# Fitting a nanobody to an MmcQ/YjbR family DNA-binding protein

The site on this target, an MmcQ/YjbR family DNA-binding protein, poses a mixed chemical problem. Its helices expose leucines and methionines close to aspartates, glutamates and lysines, so a binder must cover an oily surface while accommodating charges that prefer water.

Target sequence: MFRHCNNRKWFALIMDVPKNKLGLQGEEMLKVVDFKCDPILIGTLREEPGFFPAYHMSKDSWITVALDGSVSDDKTKMLLDMSYEATIPKTCKKRY

Starting nanobody: EVQLVESGGGLVQAGGSLRLSCVASGITKSSLFLAWYRQPPGNERDWVATIIDESDNPADSVKGRFTVSRDNAKNTLYLQMNSLEPEDTATYYCWDFWTVIWGQGTLVTVSS

Structure prediction before any mutation:
């Protein structure tokens, strides 16, 4: 799990989720990541292989992405960068 | 098949302005998701800005100086670059999120 140092907001959350909790067949665990996502994109992304309605985060502003190779690294990195930029505060404060 | 062709690069003095174009063809998604990246000499490609449909989102490092826009009639994405500095020197690329297709790039050189 990844947080900004200055406001403790999440920009990425990695977890293992049973496939049936994502609407897939079976109970096998799937490694996924949640990103903060522009609401404009969420509906379209959910129609693509490897994308799911957000697990444990608000479905209005987060997307769940499989880390099993079904989503290219370039797409995942873009979504990570956008989530990081969307959650970064104007000033950074250390948290311990 | 998606094809992206960048143009408009060149040599410009610091403080100047330049508008880059990316002509896109073959895009089939109803939701447009395009980005500008740049690769400074000897460095990795860096994200510059995105456009999602009509909404642009420039990276903090260029916010206030760079603006993304589009002309649907011409299937063209623009990057308006103002207040250019030598640090903006790079090859600029257009990128399509859905297909992961890159253009060939257009070189921008900002002299002091």
């Amino acid at each position: 799990m990844f947080r900004h140092c200055n406001n403790r907001k999440w920009f990425a959350l990695i977890m293992d989720v049973p496939k049936n909790k994502l609407g897939l067949q079976g109970e096998e665990m799937l490694k996924v990541v949640d990103f903060k996502c522009d609401p404009i994109l969420i509906g379209t992304l959910r129609e693509e292989p490897g994308f799911f309605p957000a697990y444990h985060m608000s479905k209005d502003s987060w997307i769940t992405v499989a880390l099993d190779g079904s989503v290219s690294d370039d797409k995942t990195k873009m979504l990570l960068d956008m989530s990081y930029e969307a959650t970064i505060p104007k000033t950074c404060k250390k948290r311990y | 098949e998606v094809q992206l062709v960048e143009s408009g690069g060149g040599l410009v003095q610091a403080g100047g302005s330049l508008r880059l174009s990316c002509v896109a063809s073959g895009i089939t998604k109803s939701s447009l998701f395009l980005a500008w990246y740049r690769q400074p000499p000897g460095n990795e490609r860096d994200w510059v800005a995105t456009i999602i449909d009509e909404s642009d989102n420039p990276a903090d490092s260029v916010k206030g100086r760079f603006t993304v826009s589009r002309d649907n009639a011409k299937n063209t994405l623009y990057l308006q670059m103002n207040s250019l500095e030598p640090e903006d020197t790079a090859t600029y690329y257009c990128w399509d999120f859905w297909t992961v297709i890159w253009g060939q790039g257009t070189l921008v050189t900002v002299s002091s």

Both the structures and the effects of replacements are inferred by computation, not measured. Residues are numbered sequentially along each chain, without an antibody numbering scheme.

Replacements are always in the binder. Each mutant is compared with the parent sequence, meaning the best design so far, and its replacements are carried forward only if predicted binding improves.

## Tryptophan 95 to leucine, phenylalanine 97 to leucine

Problem: Suppose both leucines were introduced into CDR3. What would happen to binding?

Solution: It would probably weaken greatly. In the parent sequence, Trp95 rests against target Asp74 and Met78, and Phe97 against target Leu45, Lys75, Met78 and Leu79. The mutant cannot be placed reliably, suggesting that smaller hydrophobic groups cannot stand in for both rings.

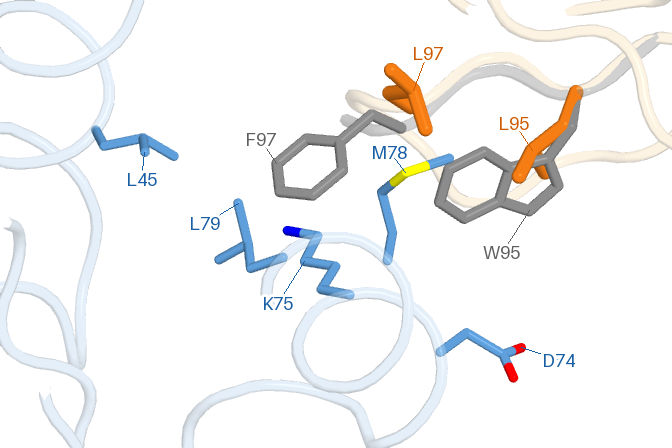
Leucines 95 and 97 overlaid on the earlier pose, with old side chains gray, new ones orange, and target Leu45, Asp74, Lys75, Met78 and Leu79 blue. These views use one predicted model apiece and draw its polar contacts as dashes; the description keeps to bonds found in a majority of the models.

## Serine 31 to phenylalanine, tryptophan 98 to aspartate

Problem: In what direction, if any, would these replacements move binding to the target?

Solution: Sharply downward, by prediction, with no dependable pose. Ser31 touches target Thr44, while Trp98 covers target Leu41, Thr44, Leu45 and Glu48. Aspartate plausibly sacrifices that cover and repels Glu48, although the bulky phenylalanine may also contribute.

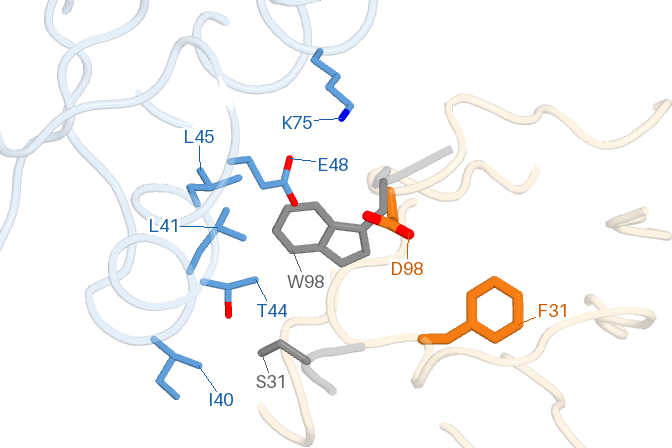
Serine 31 to phenylalanine and tryptophan 98 to aspartate, with target Leu41, Thr44, Leu45 and Glu48.

## Phenylalanine 33 to glutamate, aspartate 53 to valine

Problem: What is the expected binding outcome of these CDR1 and CDR2 replacements?

Solution: Probably much diminished binding. Phe33 lies against target Leu41, Met78 and Met82, whereas Asp53 only grazes target Ile40. The mutant's placement is uncertain, but burying a glutamate among oily side chains is a likely cost.

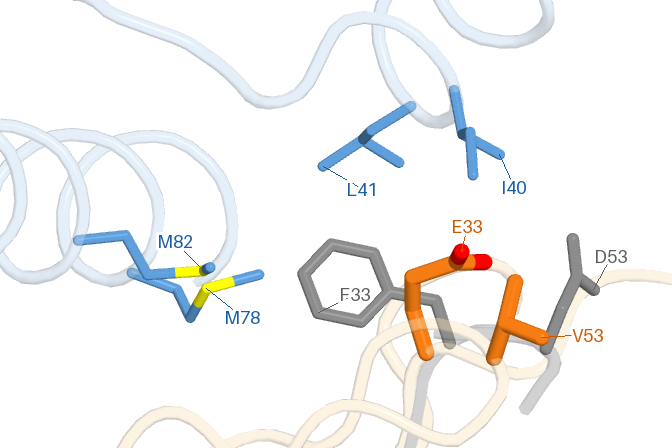
Phenylalanine 33 to glutamate and aspartate 53 to valine, with target Ile40, Leu41, Met78 and Met82.

## Serine 55 to isoleucine, tryptophan 95 to asparagine

Problem: Suppose the binder received this pair of replacements. What would happen to its binding?

Solution: It would likely weaken severely, and no convincing complex emerges. Ser55 hardly reaches target Ile40, so suspicion falls on the small, polar asparagine, which lacks the broad face that Trp95 offers target Asp74 and Met78.

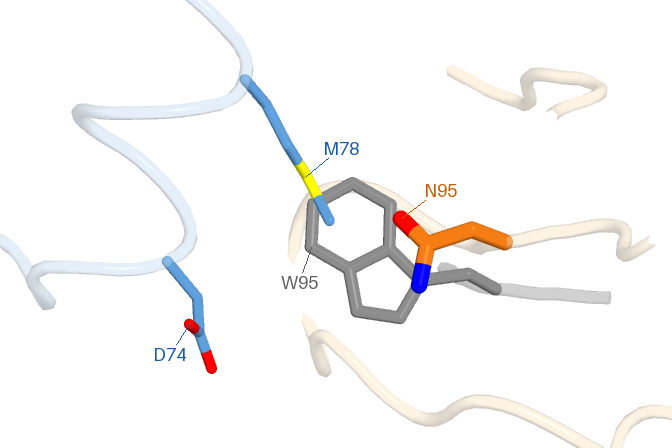
Tryptophan 95 to asparagine, with target Asp74 and Met78.

## Serine 31 to lysine, asparagine 57 to tryptophan

Problem: In what direction, if any, would these two larger side chains move binding?

Solution: Sharply upward, by prediction, and this mutant becomes the parent sequence. Lys31 keeps serine's contact with target Thr44 and also reaches target Ile40, hydrogen bonding to its backbone. Asn57 has no lasting partner, but Trp57 lies against target Asp38 and Met82. Binder Thr50 and Ile52 now meet that methionine too. Wider coverage probably explains the gain, though neither replacement is tested alone.

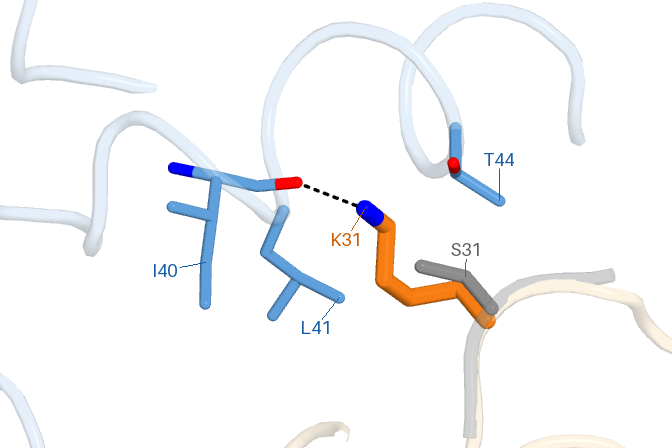
Serine 31 to lysine, with target Ile40, Leu41 and Thr44.

## Isoleucine 52 to leucine, tryptophan 98 to arginine

Problem: What is the expected binding outcome of these CDR2 and CDR3 replacements?

Solution: Probably improved binding, so both join the parent sequence. Arg98 gives up tryptophan's broad contact but forms a salt bridge with target Glu48, which binder Lys29 releases. Position 52 shifts from target Ile40, Leu41 and Met82 to Leu41 and Thr44. Binder Phe33 leaves target Met82 and gains Thr44 and Leu45, perhaps covering for the missing ring, while Trp57 gains a hydrogen bond to target Asp38. Either replacement could be responsible.

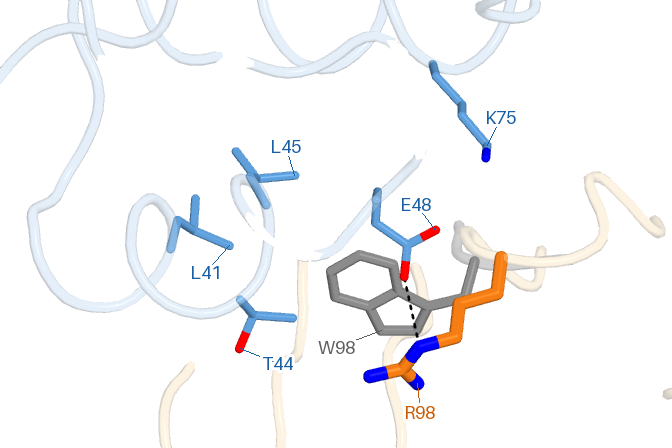
Tryptophan 98 to arginine, with target Leu41, Thr44, Leu45, Glu48 and Lys75.

## Leucine 52 to valine, phenylalanine 97 to leucine

Problem: Suppose these two aliphatic residues were introduced. What would happen to binding?

Solution: It would probably fall steeply, leaving no trustworthy pose. Leu52 touches target Leu41 and Thr44, and Phe97 sits among target Leu45, Phe51, Lys75 and Met78. Both replacements remain hydrophobic but may underfill these spaces.

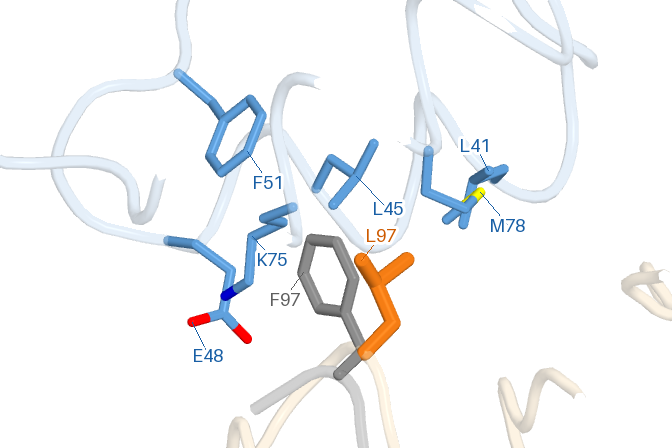
Phenylalanine 97 to leucine, with target Leu45, Phe51, Lys75 and Met78.

## Tryptophan 57 to tyrosine, arginine 98 to asparagine

Problem: In what direction, if any, would this pair move binding?

Solution: Downward, in the prediction. Tyr57 preserves the hydrogen bond to target Asp38 and contact with Met82, but misses Ile40 and Leu41. Neutral Asn98 only brushes target Glu48 and Lys75. Binder Lys29 recovers its salt bridge to Glu48, apparently without making up the difference.

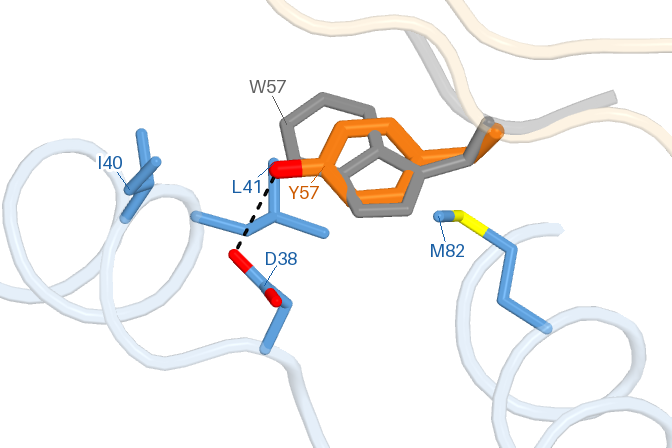
Tryptophan 57 to tyrosine, with target Asp38, Ile40, Leu41 and Met82.

## Leucine 52 to isoleucine, alanine 59 to proline

Problem: What is the expected binding outcome of these two CDR2 replacements?

Solution: Probably far weaker binding. Local contacts do not explain it: Ile52 still meets target Leu41 and Thr44, and Pro59 touches target Glu85 more fully than alanine. Elsewhere, Val100 loses target Ser72 and Trp102 loses its hydrogen bond to target Asp74, perhaps because proline's rigid backbone alters the fit.

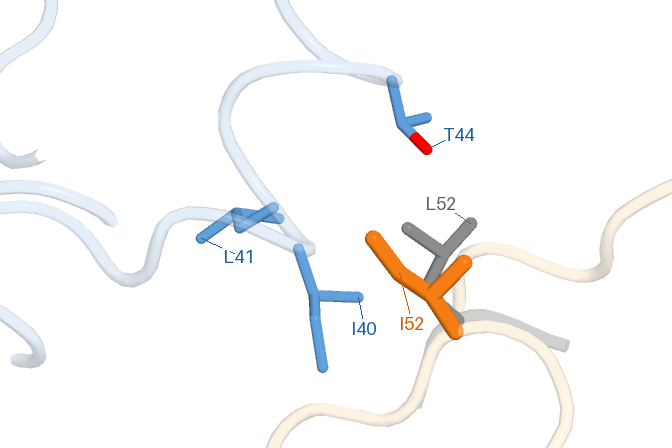
Leucine 52 to isoleucine, with target Ile40, Leu41 and Thr44.

## Leucine 52 to isoleucine, arginine 98 to glutamine

Problem: Suppose the same isoleucine arrived with glutamine at position 98. What would happen to binding?

Solution: It would likely weaken greatly. Ile52 retains target Leu41 and Thr44, while Gln98 turns the salt bridge with target Glu48 into a hydrogen bond. Lost charge, isoleucine's different branching, or both may be responsible.

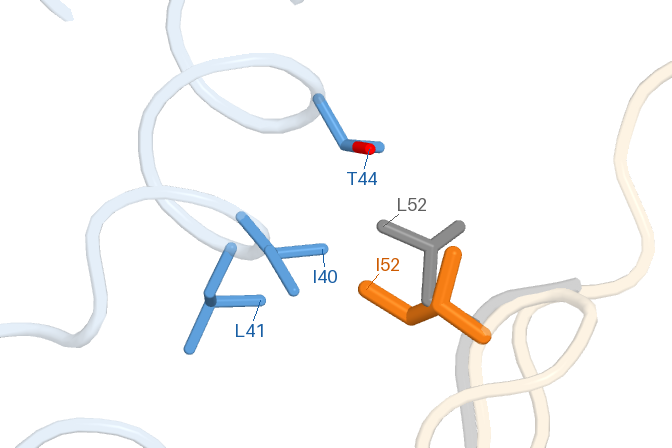
Leucine 52 to isoleucine, shown with target Ile40, Leu41 and Thr44.

## Phenylalanine 97 to tyrosine, valine 100 to arginine

Problem: In what direction, if any, would these CDR3 replacements move binding?

Solution: Far downward, by prediction, with the pose left uncertain. Tyrosine may push a hydroxyl into Phe97's oily niche beside target Leu45, Phe51 and Met78. Val100 adjoins target Ser72, Asp74 and Lys75, where arginine could be crowded or repelled by the lysine.

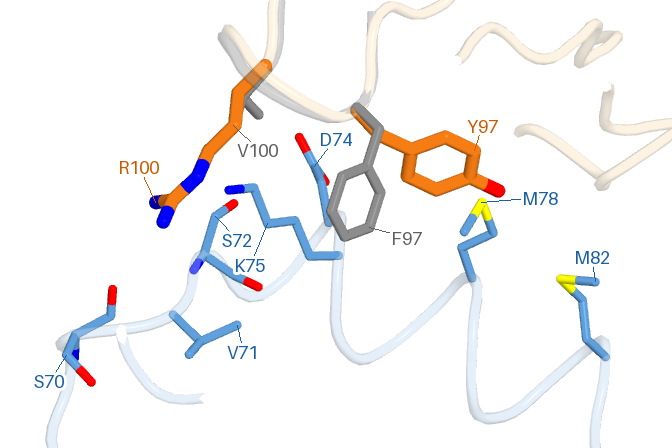
Phenylalanine 97 to tyrosine and valine 100 to arginine, overlaid on the earlier pose with target Ser72, Asp74, Lys75 and Met78.

## Phenylalanine 33 to histidine, tryptophan 57 to valine

Problem: What is the expected binding outcome for this mutant?

Solution: Probably much diminished binding, with no reliable placement. Phe33 spans target Leu41, Thr44, Leu45 and Met78, which likely suit polar histidine less well. Valine can neither match Trp57's reach nor offer a side-chain hydrogen bond to target Asp38.

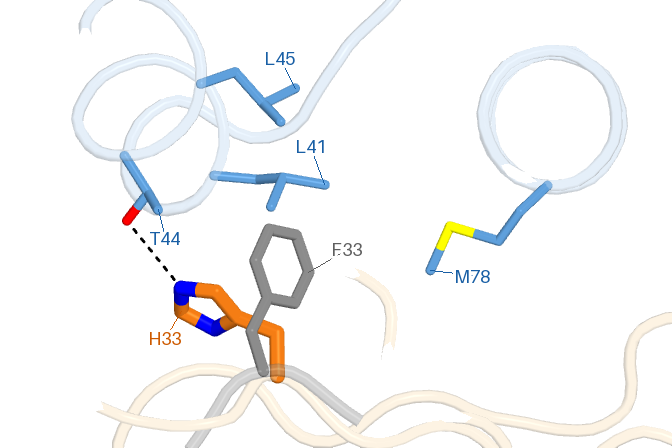
Phenylalanine 33 to histidine, with target Leu41, Thr44, Leu45 and Met78.

## Tryptophan 57 to alanine, alanine 59 to glutamate

Problem: Suppose CDR2 received these replacements. What would happen to binding?

Solution: It would probably weaken sharply. Trp57's contacts with target Asp38, Ile40, Leu41 and Met82 vanish, and neither new residue finds a stable partner. Glu59 may be repelled by target Glu85, which Ala59 grazes. The binder shifts, pulling its Thr50 off target Met78 and Met82, while its Arg38 hydrogen bonds to the backbone of target Tyr96.

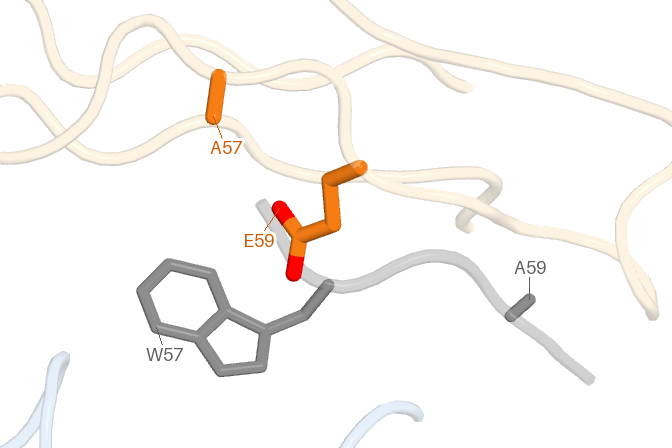
Tryptophan 57 to alanine and alanine 59 to glutamate, with the old binder overlaid on the new pose and no target residue near enough to draw.

## Alanine 59 to threonine, phenylalanine 97 to alanine

Problem: In what direction, if any, would these replacements move binding?

Solution: Steeply downward is the prediction, and no credible pose appears. Ala59 only skims target Glu85, so the likelier cause is removing Phe97's ring from target Leu45, Phe51, Lys75 and Met78.

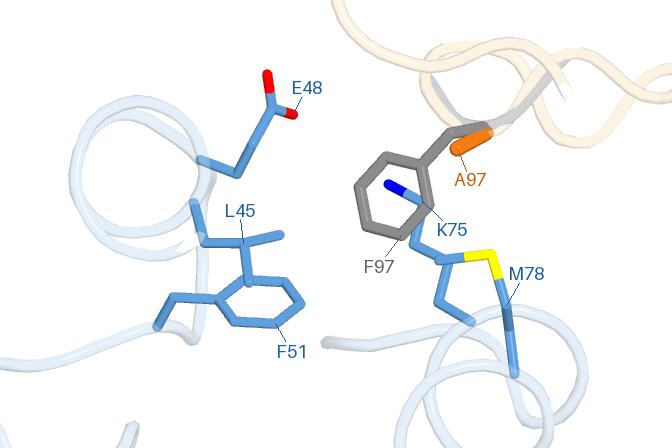
Phenylalanine 97 to alanine, overlaid on the earlier pose with target Leu45, Phe51, Lys75 and Met78.

## Leucine 52 to valine, arginine 98 to histidine

Problem: What is the expected binding outcome of this combination?

Solution: Probably diminished binding. The shorter Val52 keeps target Thr44 but loses Leu41. His98, likely uncharged, hydrogen bonds to target Glu48 in place of the salt bridge. Either loss could matter.

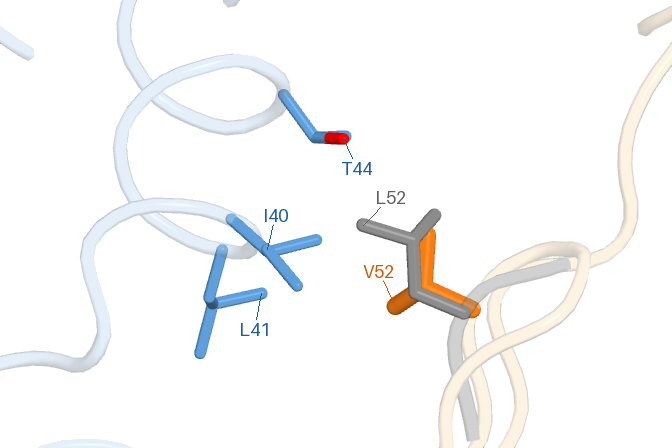
Leucine 52 to valine, with target Ile40, Leu41 and Thr44.

## Phenylalanine 33 to isoleucine, tryptophan 57 to tyrosine

Problem: Suppose these replacements were made together. What would happen to binding?

Solution: It would probably weaken. Ile33 holds target Leu41 and Thr44 but loses Leu45 and Met78. Tyr57 again hydrogen bonds to target Asp38 while missing Ile40 and Leu41, suggesting that hydrophobic coverage matters alongside that bond.

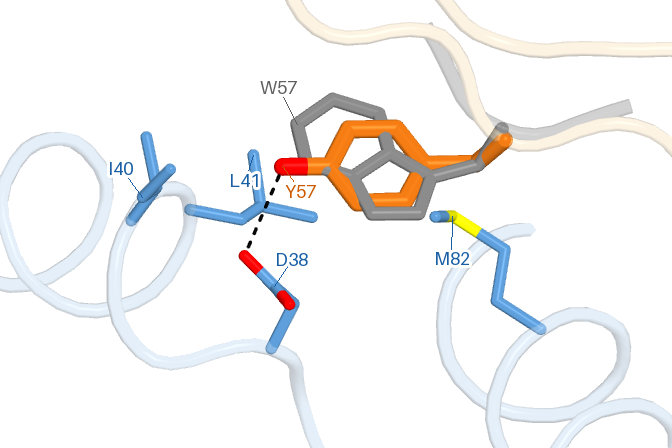
Tryptophan 57 to tyrosine, shown with target Asp38, Ile40, Leu41 and Met82.

## Alanine 35 to proline, arginine 98 to lysine

Problem: In what direction, if any, would this pair move binding to the target?

Solution: Far downward, as computed, although Lys98 keeps the salt bridge to target Glu48. Pro35 presses on target Met78, which alanine only brushes, but binder Thr50 loses that methionine and Phe33 loses target Thr44 and Leu45. Proline may distort the strand supporting Phe33, though a cost from lysine cannot be excluded.

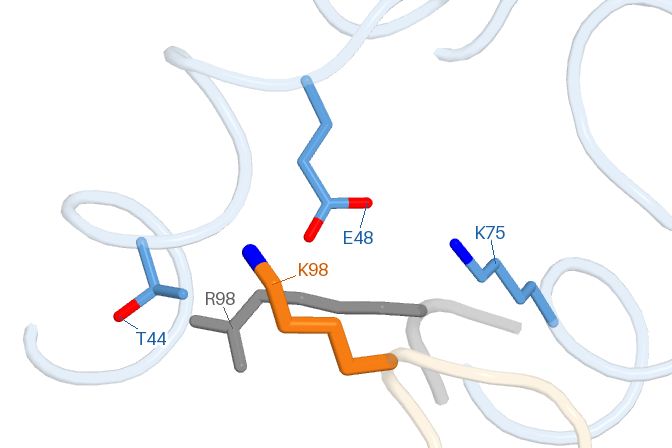
Arginine 98 to lysine, with target Thr44, Glu48 and Lys75.

## Alanine 35 to tryptophan, arginine 98 to tyrosine

Problem: What is the expected binding outcome of adding these two aromatic residues?

Solution: Probably greatly diminished binding. Trp35 reaches target Met78 and Met82 but seems to displace binder Phe33, which loses target Thr44, Leu45 and Met78. Tyr98 touches target Glu48 without pairing its charge.

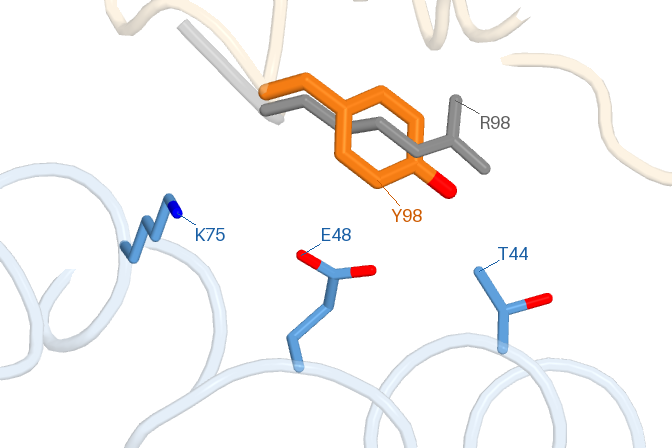
Arginine 98 to tyrosine, with target Thr44, Glu48 and Lys75.

## Alanine 35 to valine, tryptophan 57 to alanine

Problem: Suppose the binder carried these replacements. What would happen to its binding?

Solution: It would likely weaken severely. Val35, like alanine, scarcely reaches target Met78, and binder Phe33 loses that residue. Ala57 still touches target Asp38 and Ile40, but gives up the hydrogen bond, Leu41 and Met82. Binder Asp60 also loses its salt bridge with target Lys93. New contacts from binder Tyr37 and Thr50 apparently cannot compensate.

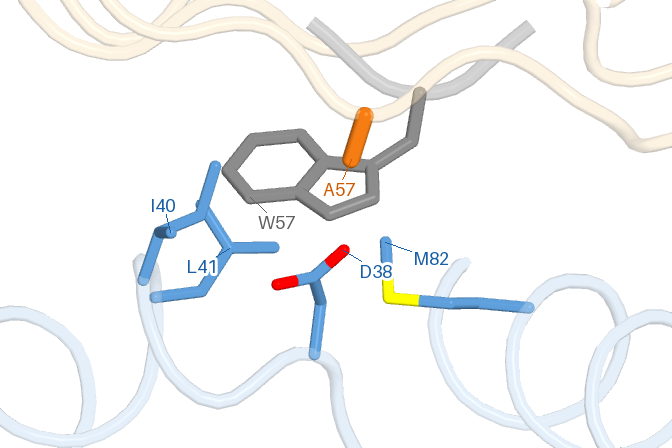
Tryptophan 57 to alanine, with target Asp38, Ile40, Leu41 and Met82.

## What this target wants from a binder

The best design combines serine 31 to lysine, isoleucine 52 to leucine, asparagine 57 to tryptophan and tryptophan 98 to arginine. Its interface is confidently modelled, and its predicted binding is far better than the starting nanobody's.

Final sequence: EVQLVESGGGLVQAGGSLRLSCVASGITKSKLFLAWYRQPPGNERDWVATILDESDWPADSVKGRFTVSRDNAKNTLYLQMNSLEPEDTATYYCWDFRTVIWGQGTLVTVSS

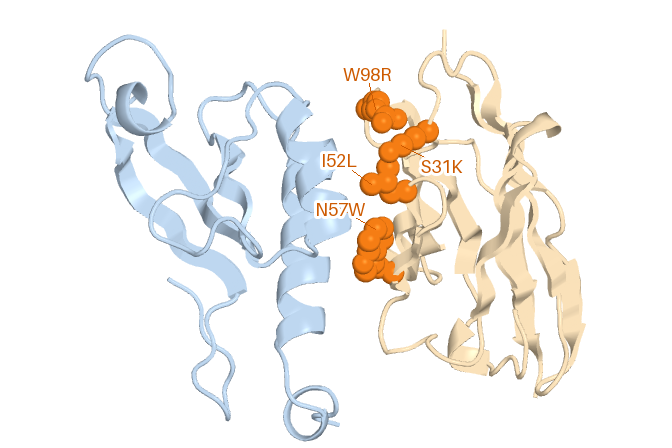
The whole final complex, with the target pale blue, the binder pale orange, and side chains that differ from the start as orange spheres.

The predictions favor large aromatic side chains over the target's hydrophobic patch: Phe33 across target Leu41, Leu45 and Met78, Trp95 and Phe97 around target Met78 and Lys75, and Trp57 covering target Ile40, Leu41 and Met82 while hydrogen bonding to Asp38. They also favor leucine at binder position 52 and, at the rim, Arg98 paired with target Glu48. Binder Trp47, Thr50, Asp60, Val100 and Trp102 complete the modelled interface.

Because replacements come in pairs, each preference is an inference. On that evidence, the predictions argue against shrinking the aromatic residues or making them more polar, replacing Leu52 with a beta-branched residue, setting an acid opposite target Glu48, and putting proline or other larger residues in place of binder Ala35 and Ala59.